Target, a DUF86 domain-containing protein: MSFADLDYVRHILDETRYLQTASAGLEQTKFIRDETLRRAFVRSIGIIGEAARHVSEQFQNKYPAIEWRSMAGMRNRLIHNYLGVDYDIVWDVVTNKVPALRNELERVLQQESRTQRDG

Starting design, a 94-residue minibinder: RRRRRRRRIKQLFRRGYRLWQKVEDATSPDALDEIEAEYNELAEDISALAEEVAAEPEPDPEELEALRQLLEELRELRELARRKRRERRRRRRQ

Folding the sequences together gives this model.
Amino acid sequence: MSFADLDYVRHILDETRYLQTASAGLEQTKFIRDETLRRAFVRSIGIIGEAARHVSEQFQNKYPAIEWRSMAGMRNRLIHNYLGVDYDIVWDVVTNKVPALRNELERVLQQESRTQRDG
Amino acid sequence: RRRRRRRRIKQLFRRGYRLWQKVEDATSPDALDEIEAEYNELAEDISALAEEVAAEPEPDPEELEALRQLLEELRELRELARRKRRERRRRRRQ
Repeated sequence: MSFADLDYVRHILDETRYLQTASAGLEQTKFIRDETLRRAFVRSIGIIGEAARHVSEQFQNKYPAIEWRSMAGMRNRLIHNYLGVDYDIVWDVVTNKVPALRNELERVLQQESRTQRDG
Repeated sequence: RRRRRRRRIKQLFRRGYRLWQKVEDATSPDALDEIEAEYNELAEDISALAEEVAAEPEPDPEELEALRQLLEELRELRELARRKRRERRRRRRQ
């Protein structure tokens, strides 16, 4: 287990916290109309995907309940050369996928913190 | 009209997104079998639309490329489902 894996996990977690905070109490129609916010959400999802791509296979196998490879592909689901960005899908990812991902990653960090103290 | 074609392509991409959600949520062999069937059906629908575009007097290369890209993304999706089936088998043996 390397510190690099934990750094990528913390990076993903930071983005999930931003997305959850920024979307709290927000309505989808307001999100769709806010060009700055929707671009920020796409960027955060991209960061999540890129960081997930760098988490080692060994670490991924330790936490198989987390969909690491699906997370790594999130950007490709949202950004299409022909269609542009599908902001309804961005909204669905942020509101229906991100909260569970955040919870899972918090558990990962809690478990890894106990391992670090005990080792 | 090009607007109708764009909506048809967008719906195929959204079907692909919903199928990825099903792969993420899948916890049983039956769910993974359903995903395989839906992959085949979606891939057939995408291929049929690509044939329609290619048969036009002036085929739009952006439409053809979008459909080709979607087929490639679906191939990766099937790989994710196959990996998930292998991992489930491993966990049951442990």

The site combined a target loop bearing His80, Tyr82 and Leu83, an acidic stretch of Asp86, Asp88 and Asp92 leading toward Lys97, and a mixed patch of Glu67, Arg69, Ser70 and Arg77. The binder met it with helices 1 and 3. Below, target residues are labelled as such, and all others are the binder's. Every structure and outcome here is a model's prediction, plausible but untested by experiment.

## Mutant 1: Glu24Asp/Gln69Glu

Glu24, in helix 1, hydrogen-bonded to target Ser70 and formed a salt bridge with target Lys97; Gln69, in helix 3, had no lasting partner. The predicted effect was positive, and both mutations were kept. Asp24 preserved both bonds despite lying near the like charge of target Glu67, while Glu69 stayed unengaged. The shorter acid may have fitted better, though the contacts did not show why.

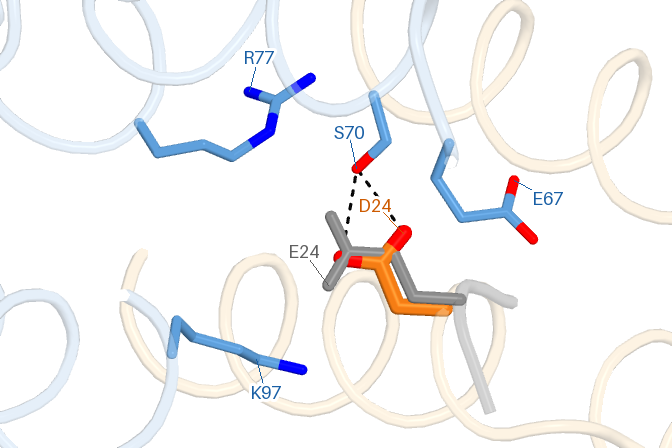
Glu24Asp beside target Glu67, Ser70, Arg77 and Lys97, with the old side chain gray, the new one orange and the target's residues blue. Throughout, dashed lines are the polar contacts of just the one model drawn; the description keeps to bonds found in a majority of the models.

## Mutant 2: Arg6Asn/Asp24Glu

Arg6, in helix 1, lay against target Tyr82 and Leu83 and hydrogen-bonded to the latter's backbone. Asp24 bridged target Ser70 and Lys97. The pair had a strongly negative predicted effect. Glu24 recovered its original contacts, but Asn6 reached only target Leu83, which Lys10 no longer touched. Asparagine was probably too short to cover the loop.

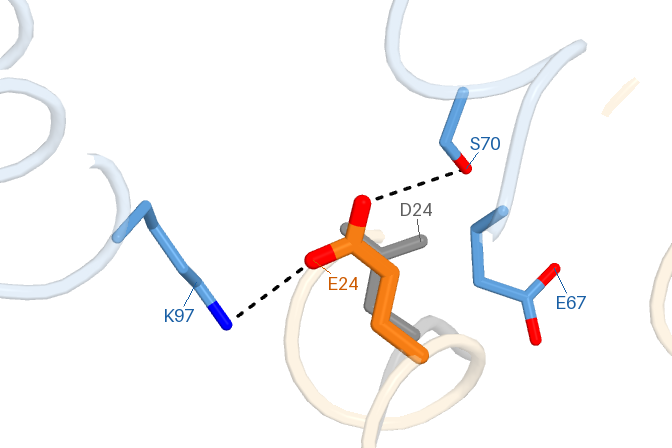
Asp24Glu with target Glu67, Ser70 and Lys97.

## Mutant 3: Arg14Met/Leu77Phe

Arg14, in helix 1, formed salt bridges with target Asp86 and Asp88, and Leu77, in helix 3, grazed target Arg77. The prediction was negative. Met14 rested on target Ile89 and Phe77 on target Arg77, but these contacts apparently could not make up for the lost charge pairing.

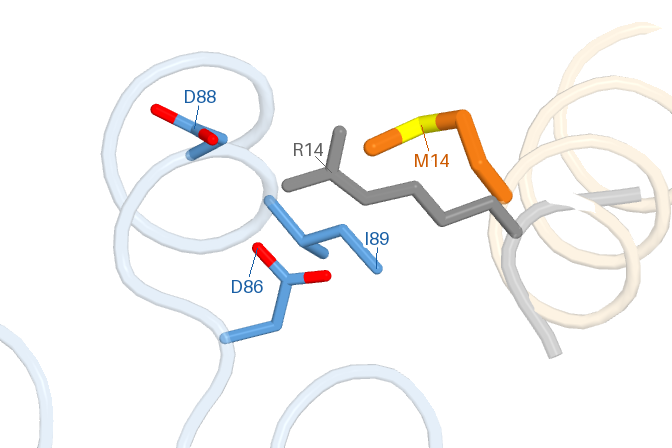
Arg14Met with target Asp86, Asp88 and Ile89.

## Mutant 4: Asp24Glu/Ala66Leu/Glu73Tyr

Asp24 bonded to target Ser70 and Lys97. In helix 3, Ala66 sat against target Tyr82, and Glu73 brushed target Asn76 and His80. The predicted effect was sharply negative, and the binder could not be placed reliably. Larger side chains may have crowded the loop, but there were no trustworthy contacts to confirm this.

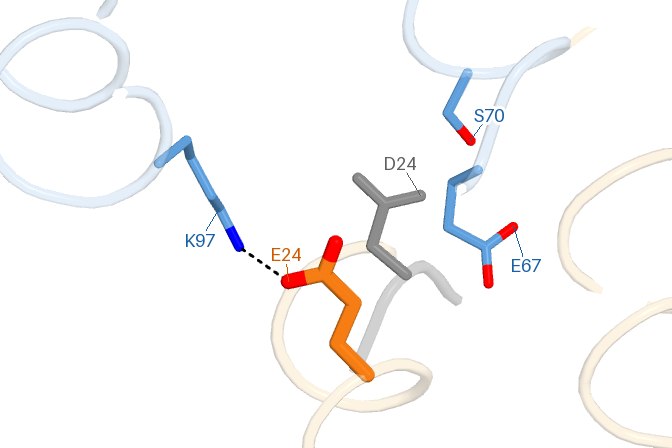
Asp24Glu near target Glu67, Ser70 and Lys97.

## Mutant 5: Tyr17Trp/Gln21Tyr/Leu77Arg

In helix 1, Tyr17 and Gln21 both hydrogen-bonded to target Asp92; Tyr17 also covered target Ile89 and Val93, and Gln21 touched target Lys97. Leu77 skimmed target Arg77. A large negative effect was predicted. Tyr21 retained its predecessor's contacts, but Trp17 lost target Asp92, the new Arg77 faced the target's own Arg77, and Trp20 lost a hydrogen bond to target Ser70. Missing bonds and charge repulsion could both have contributed.

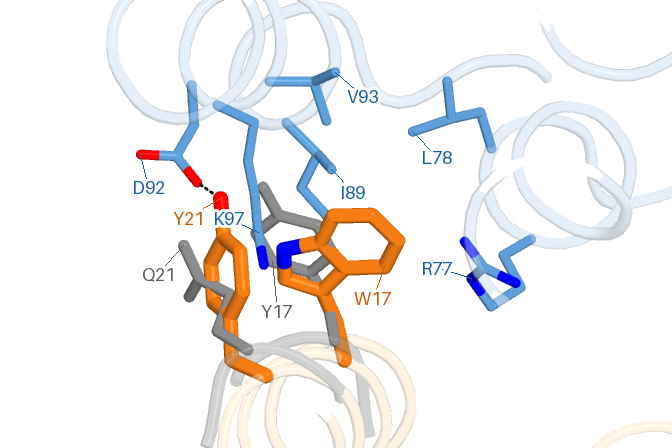
Tyr17Trp/Gln21Tyr with target Arg77, Ile89, Asp92, Val93 and Lys97.

## Mutant 6: Arg6Ser/Asp24Gly/Glu76Pro/Arg91Lys

Arg6 held the target's Tyr82 and Leu83, and Asp24 its Ser70 and Lys97. In helix 3, Glu76 had no regular contact and Arg91 just reached target Pro64. The modelled effect was strongly negative. Ser6 kept only target Tyr82, Gly24 lost both bonds, Pro76 met target Arg69, and Lys91 was free. Besides the lost contacts, glycine and proline may have destabilized their helices.

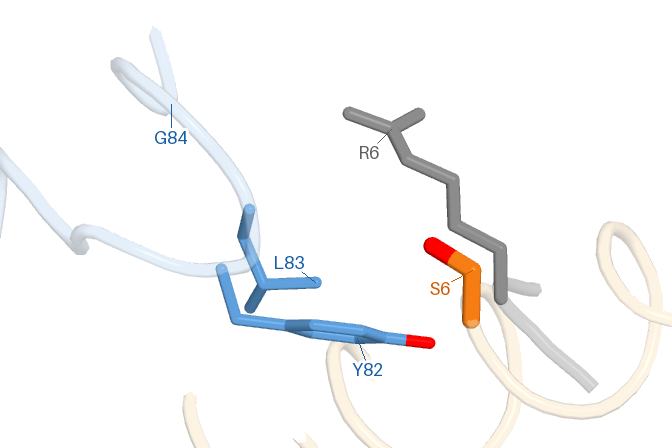
Arg6Ser with target Tyr82, Leu83 and Gly84.

## Mutant 7: Lys10Arg/Arg14Ala/Asp25Arg

Along helix 1, Lys10 leaned on target Leu83, Arg14 paired with target Asp86 and Asp88, and Asp25 paired with target Lys97. Together the mutations had a negative predicted effect. Arg10 still touched target Leu83, but Ala14 and Arg25 had no partners, making the lost salt bridges the likely cause.

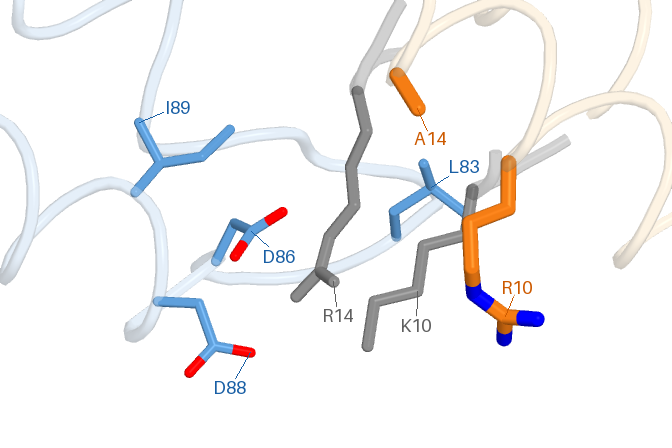
Lys10Arg/Arg14Ala with target Leu83, Asp86, Asp88 and Ile89.

## Mutant 8: Arg6Lys/Gln21Asn/Glu63Gln/Leu80His

Arg6 lay along target Tyr82 and Leu83, and Gln21 contacted target Asp92 and Lys97. In helix 3, Glu63 touched target Tyr82 and Leu80 touched target Arg69. Here the prediction was positive, and all four mutations were carried forward.

Gln63 hydrogen-bonded to target Tyr82 and His80 to target Ser70. Lys6 still covered both loop residues, and Ile9 gained target Leu83. These gains seemingly outweighed the loss of the backbone bond at position 6, the bond from position 21 to target Asp92, and Asp24's salt bridge. No single mutation could be credited.

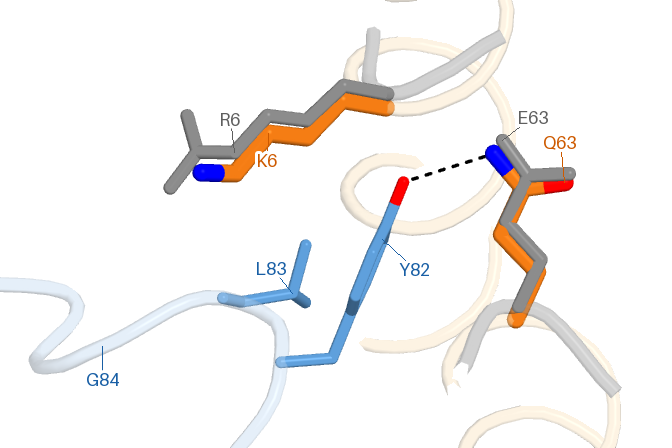
Arg6Lys/Glu63Gln with target Tyr82, Leu83 and Gly84.

## Mutant 9: Asp24Ser/Asp25Glu/Ala66Phe/Lys84Leu

In the best design so far, Asp24 bonded to target Ser70, Asp25 was unpaired, Ala66 adjoined target Tyr82, and Lys84, in helix 3, formed a salt bridge with target Glu67. The predicted effect was heavily negative. Ser24 and Glu25 made only glancing contacts, and Leu84 lost the bridge. Phe66 spread over target His80, Tyr82 and Leu83, while Ile9 and Lys10 lost target Leu83, suggesting that the ring displaced existing packing.

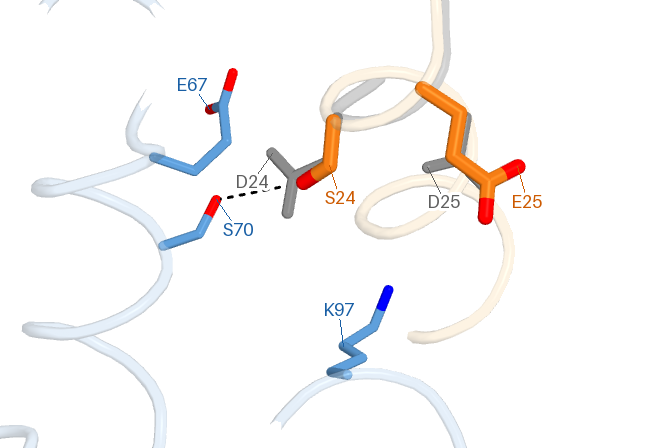
Asp24Ser/Asp25Glu with target Glu67, Ser70 and Lys97.

## Mutant 10: Asn21Gln/Asp24Leu

Asn21 rested on target Lys97, while Asp24 touched target Glu67 and hydrogen-bonded to target Ser70. The model gave a negative effect. Gln21 regained its bond to target Asp92, but Leu24 touched only target Glu67. Losing the bond to the serine may have cost more than was gained by removing a like charge.

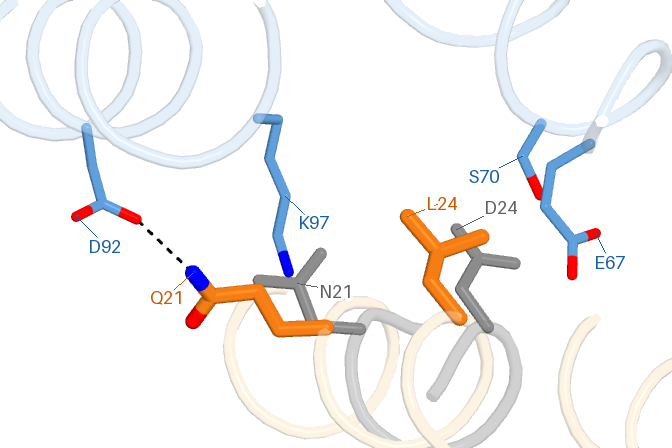
Asn21Gln/Asp24Leu with target Glu67, Ser70, Asp92 and Lys97.

## Mutant 11: Asp24Val/Gln63Glu

Asp24 and Gln63 hydrogen-bonded to target Ser70 and Tyr82, respectively. Replacing them had a negative predicted effect. Glu63 kept its bond, whereas Val24, like leucine, met only target Glu67. This again suggested that position 24 needed a polar group, although the added charge at 63 could also have mattered.

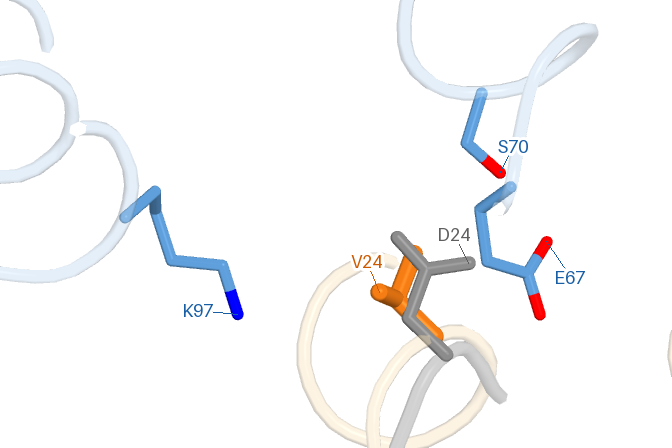
Asp24Val with target Glu67, Ser70 and Lys97.

## Mutant 12: Tyr39Ile/Arg83Asn/Arg86Glu

Arg83, in helix 3, stood near the like charge of target Arg69. Neither Tyr39, in helix 2, nor Arg86, in helix 3, engaged the target. The predicted effect was positive, making this the best design so far. Asn83 only brushed target Arg69, which now formed a salt bridge with the unchanged Glu79; Ile39 and Glu86 made no contact. Less positive charge on helix 3 plausibly made room for that pairing.

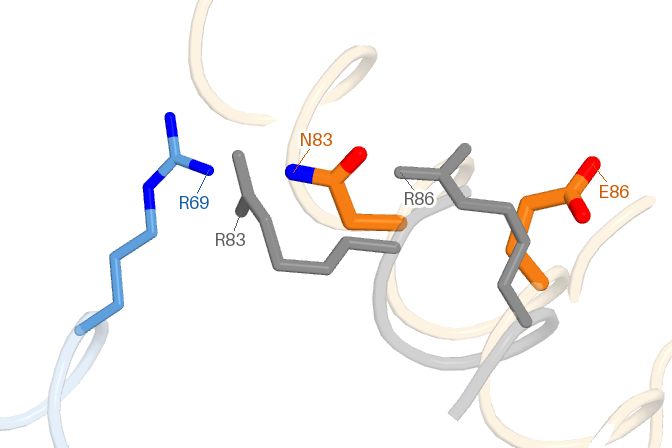
Arg83Asn/Arg86Glu with target Arg69.

## Mutant 13: Trp20Phe/Asp24Phe/Gln63Glu/Gln94Arg

Trp20, in helix 1, lay over target Ser70 and Arg77. Asp24 bonded to target Ser70, Gln63 to target Tyr82, and the terminal Gln94 was free. The computed effect was strongly negative. Phe20 added target Met74, Phe24 added target Lys97 and Leu101, and Arg94 remained free. However, the hydrogen bonds at 24 and 63 vanished along with Glu79's salt bridge, so broader packing seemed a poor substitute for polar pairing.

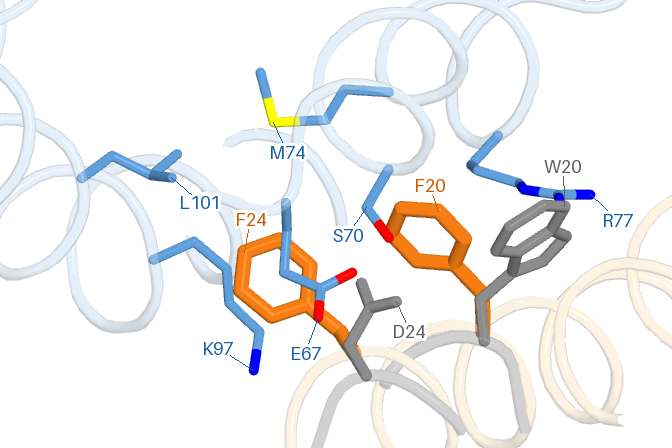
Trp20Phe/Asp24Phe with target Glu67, Ser70, Met74, Arg77, Lys97 and Leu101.

## Mutant 14: Thr27Glu/Glu38Gln/Leu74Ala

Thr27 in a loop, Glu38 in helix 2 and Leu74 in helix 3 all lacked lasting target contacts. The predicted effect was essentially neutral, and the mutations were not kept. Their replacements were equally detached, which probably explained the result, though Trp20 gained a hydrogen bond to target Ser70.

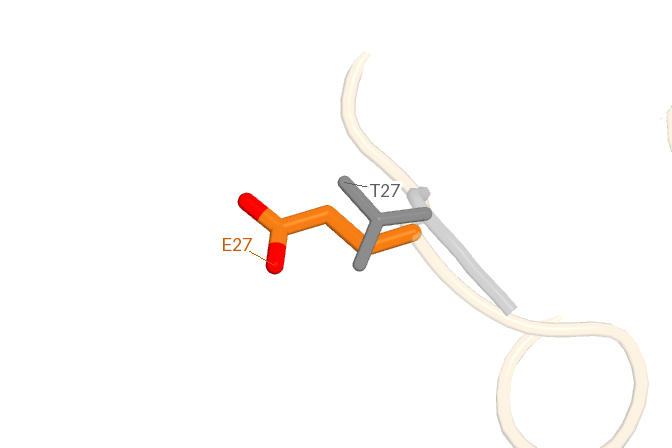
Thr27Glu, with no target residue close enough to draw.

## Mutant 15: Ile9Met/Trp20Phe/Ala66Lys/His80Trp

Ile9, in helix 1, touched target Tyr82 and Leu83, and Ala66 also met that tyrosine. Trp20 covered target Ser70 and Arg77, and His80 bonded to the same serine. The prediction was severely negative, with no dependable binding arrangement. The cause could not be traced, although position 66 had once more been enlarged.

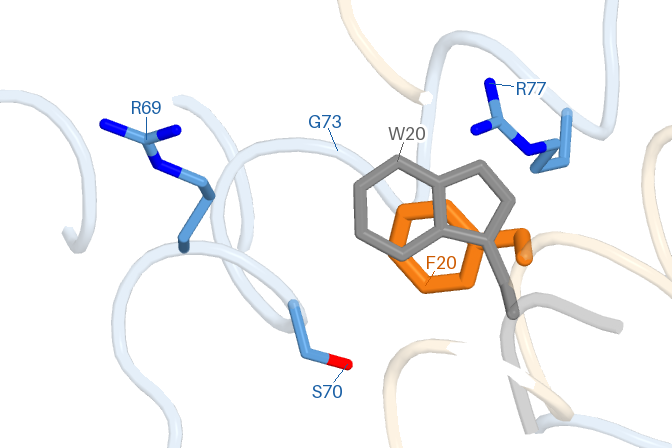
Trp20Phe with target Arg69, Ser70, Gly73 and Arg77.

## Mutant 16: Arg89Ala/Arg93Ala

Arg89 and Arg93, near the end of helix 3, had no steady partners on the target. Their replacement left the prediction about level and was not adopted. The alanines made no contact either, and Trp20 again bonded to target Ser70. These peripheral charges appeared dispensable.

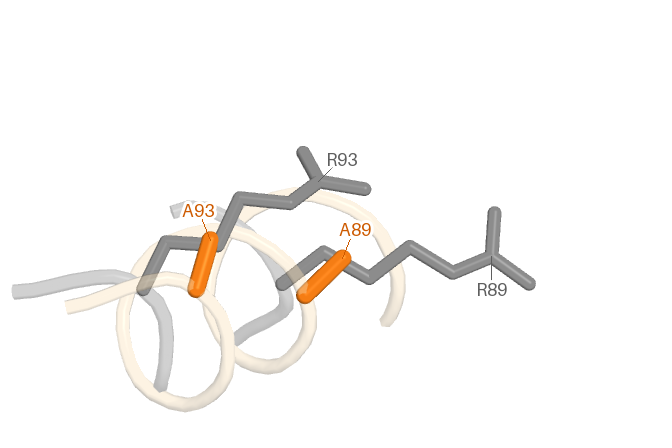
Arg89Ala/Arg93Ala, with no target residue near enough to show.

## Mutant 17: Phe13Leu/Arg14Asn/Glu73Pro

Phe13, in helix 1, lay against target His80 and Leu83, Arg14 paired with target Asp86 and Asp88, and Glu73 grazed target Asn76 and His80. The predicted effect was large and negative. Leu13 kept its partners and Glu69 gained a hydrogen bond to target Asn81, but Asn14 lost the salt bridges. Pro73, now out of contact, may also have distorted helix 3.

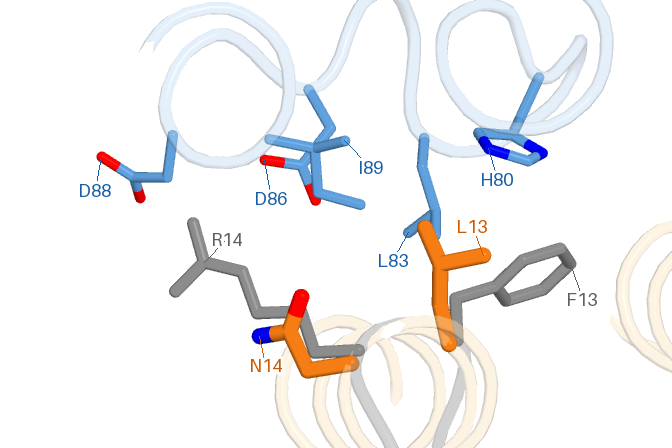
Phe13Leu/Arg14Asn with target His80, Leu83, Asp86, Asp88 and Ile89.

## Mutant 18: Lys6Val/Ile9Trp/Glu73Asn/Asn83Gln

Lys6 and Ile9 both covered target Tyr82 and Leu83. Glu73 lightly touched target Asn76 and His80, and Asn83 target Arg69. The modelled effect was deeply negative. Gln83 hydrogen-bonded to target Arg69 and Asn73 still skimmed target Asn76, but Val6 lost target Tyr82. Although Trp9 kept both partners, Lys10 and Phe13 lost target Leu83, and Glu62 lost target Tyr82. The bulky indole may have rearranged packing around the loop.

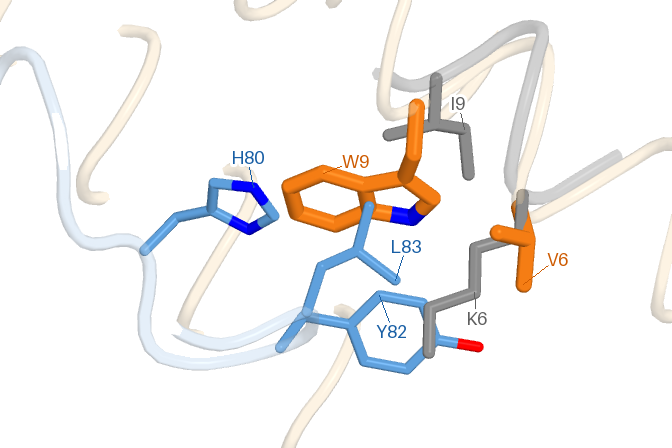
Lys6Val/Ile9Trp with target His80, Tyr82 and Leu83.

## The final design

The best design overall was mutant 12, which included the mutations of mutants 1 and 8. It was predicted to be far better than the start, with a confidently modelled interface.

Final sequence: RRRRRKRRIKQLFRRGYRLWNKVDDATSPDALDEIEAEINELAEDISALAEEVAAEPEPDPEQLEALRELLEELRELREHARNKREERRRRRRQ

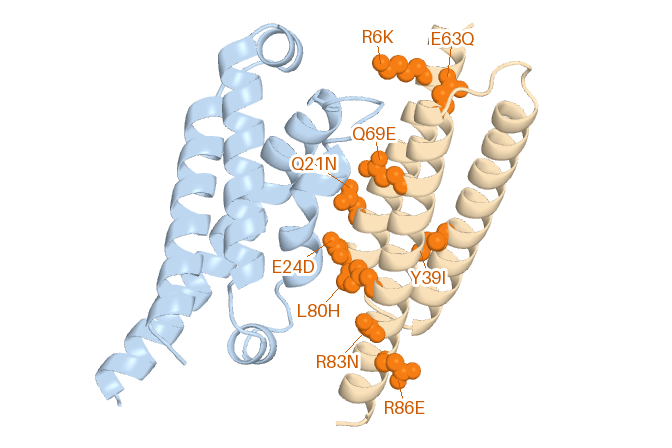
The final complex, with the target pale blue, the binder pale orange and side chains that differ from the start as orange spheres.

## What the target wants

The predictions favored close packing around the target's His80, Tyr82 and Leu83. This came from a long side chain such as lysine at 6, along with Ile9, Lys10, Phe13, Glu62, a hydrogen-bonding Gln63 and a small Ala66. In the middle of the interface, they favored Arg14 against target Asp86 and Asp88, Tyr17 on target Ile89, Asp92 and Val93, and Trp20 over target Ser70 and Arg77.

The mixed patch was best served by polar partners: Asp24 and His80 for target Ser70, Lys84 for target Glu67, and Glu79 for target Arg69, with a neutral residue at 83.

The predictions disfavored shortening position 6, enlarging 66, removing the charge at 14, making 24 hydrophobic and putting proline in helix 3. Since mutations always came in groups, these preferences were inferred from recurring patterns rather than isolated tests.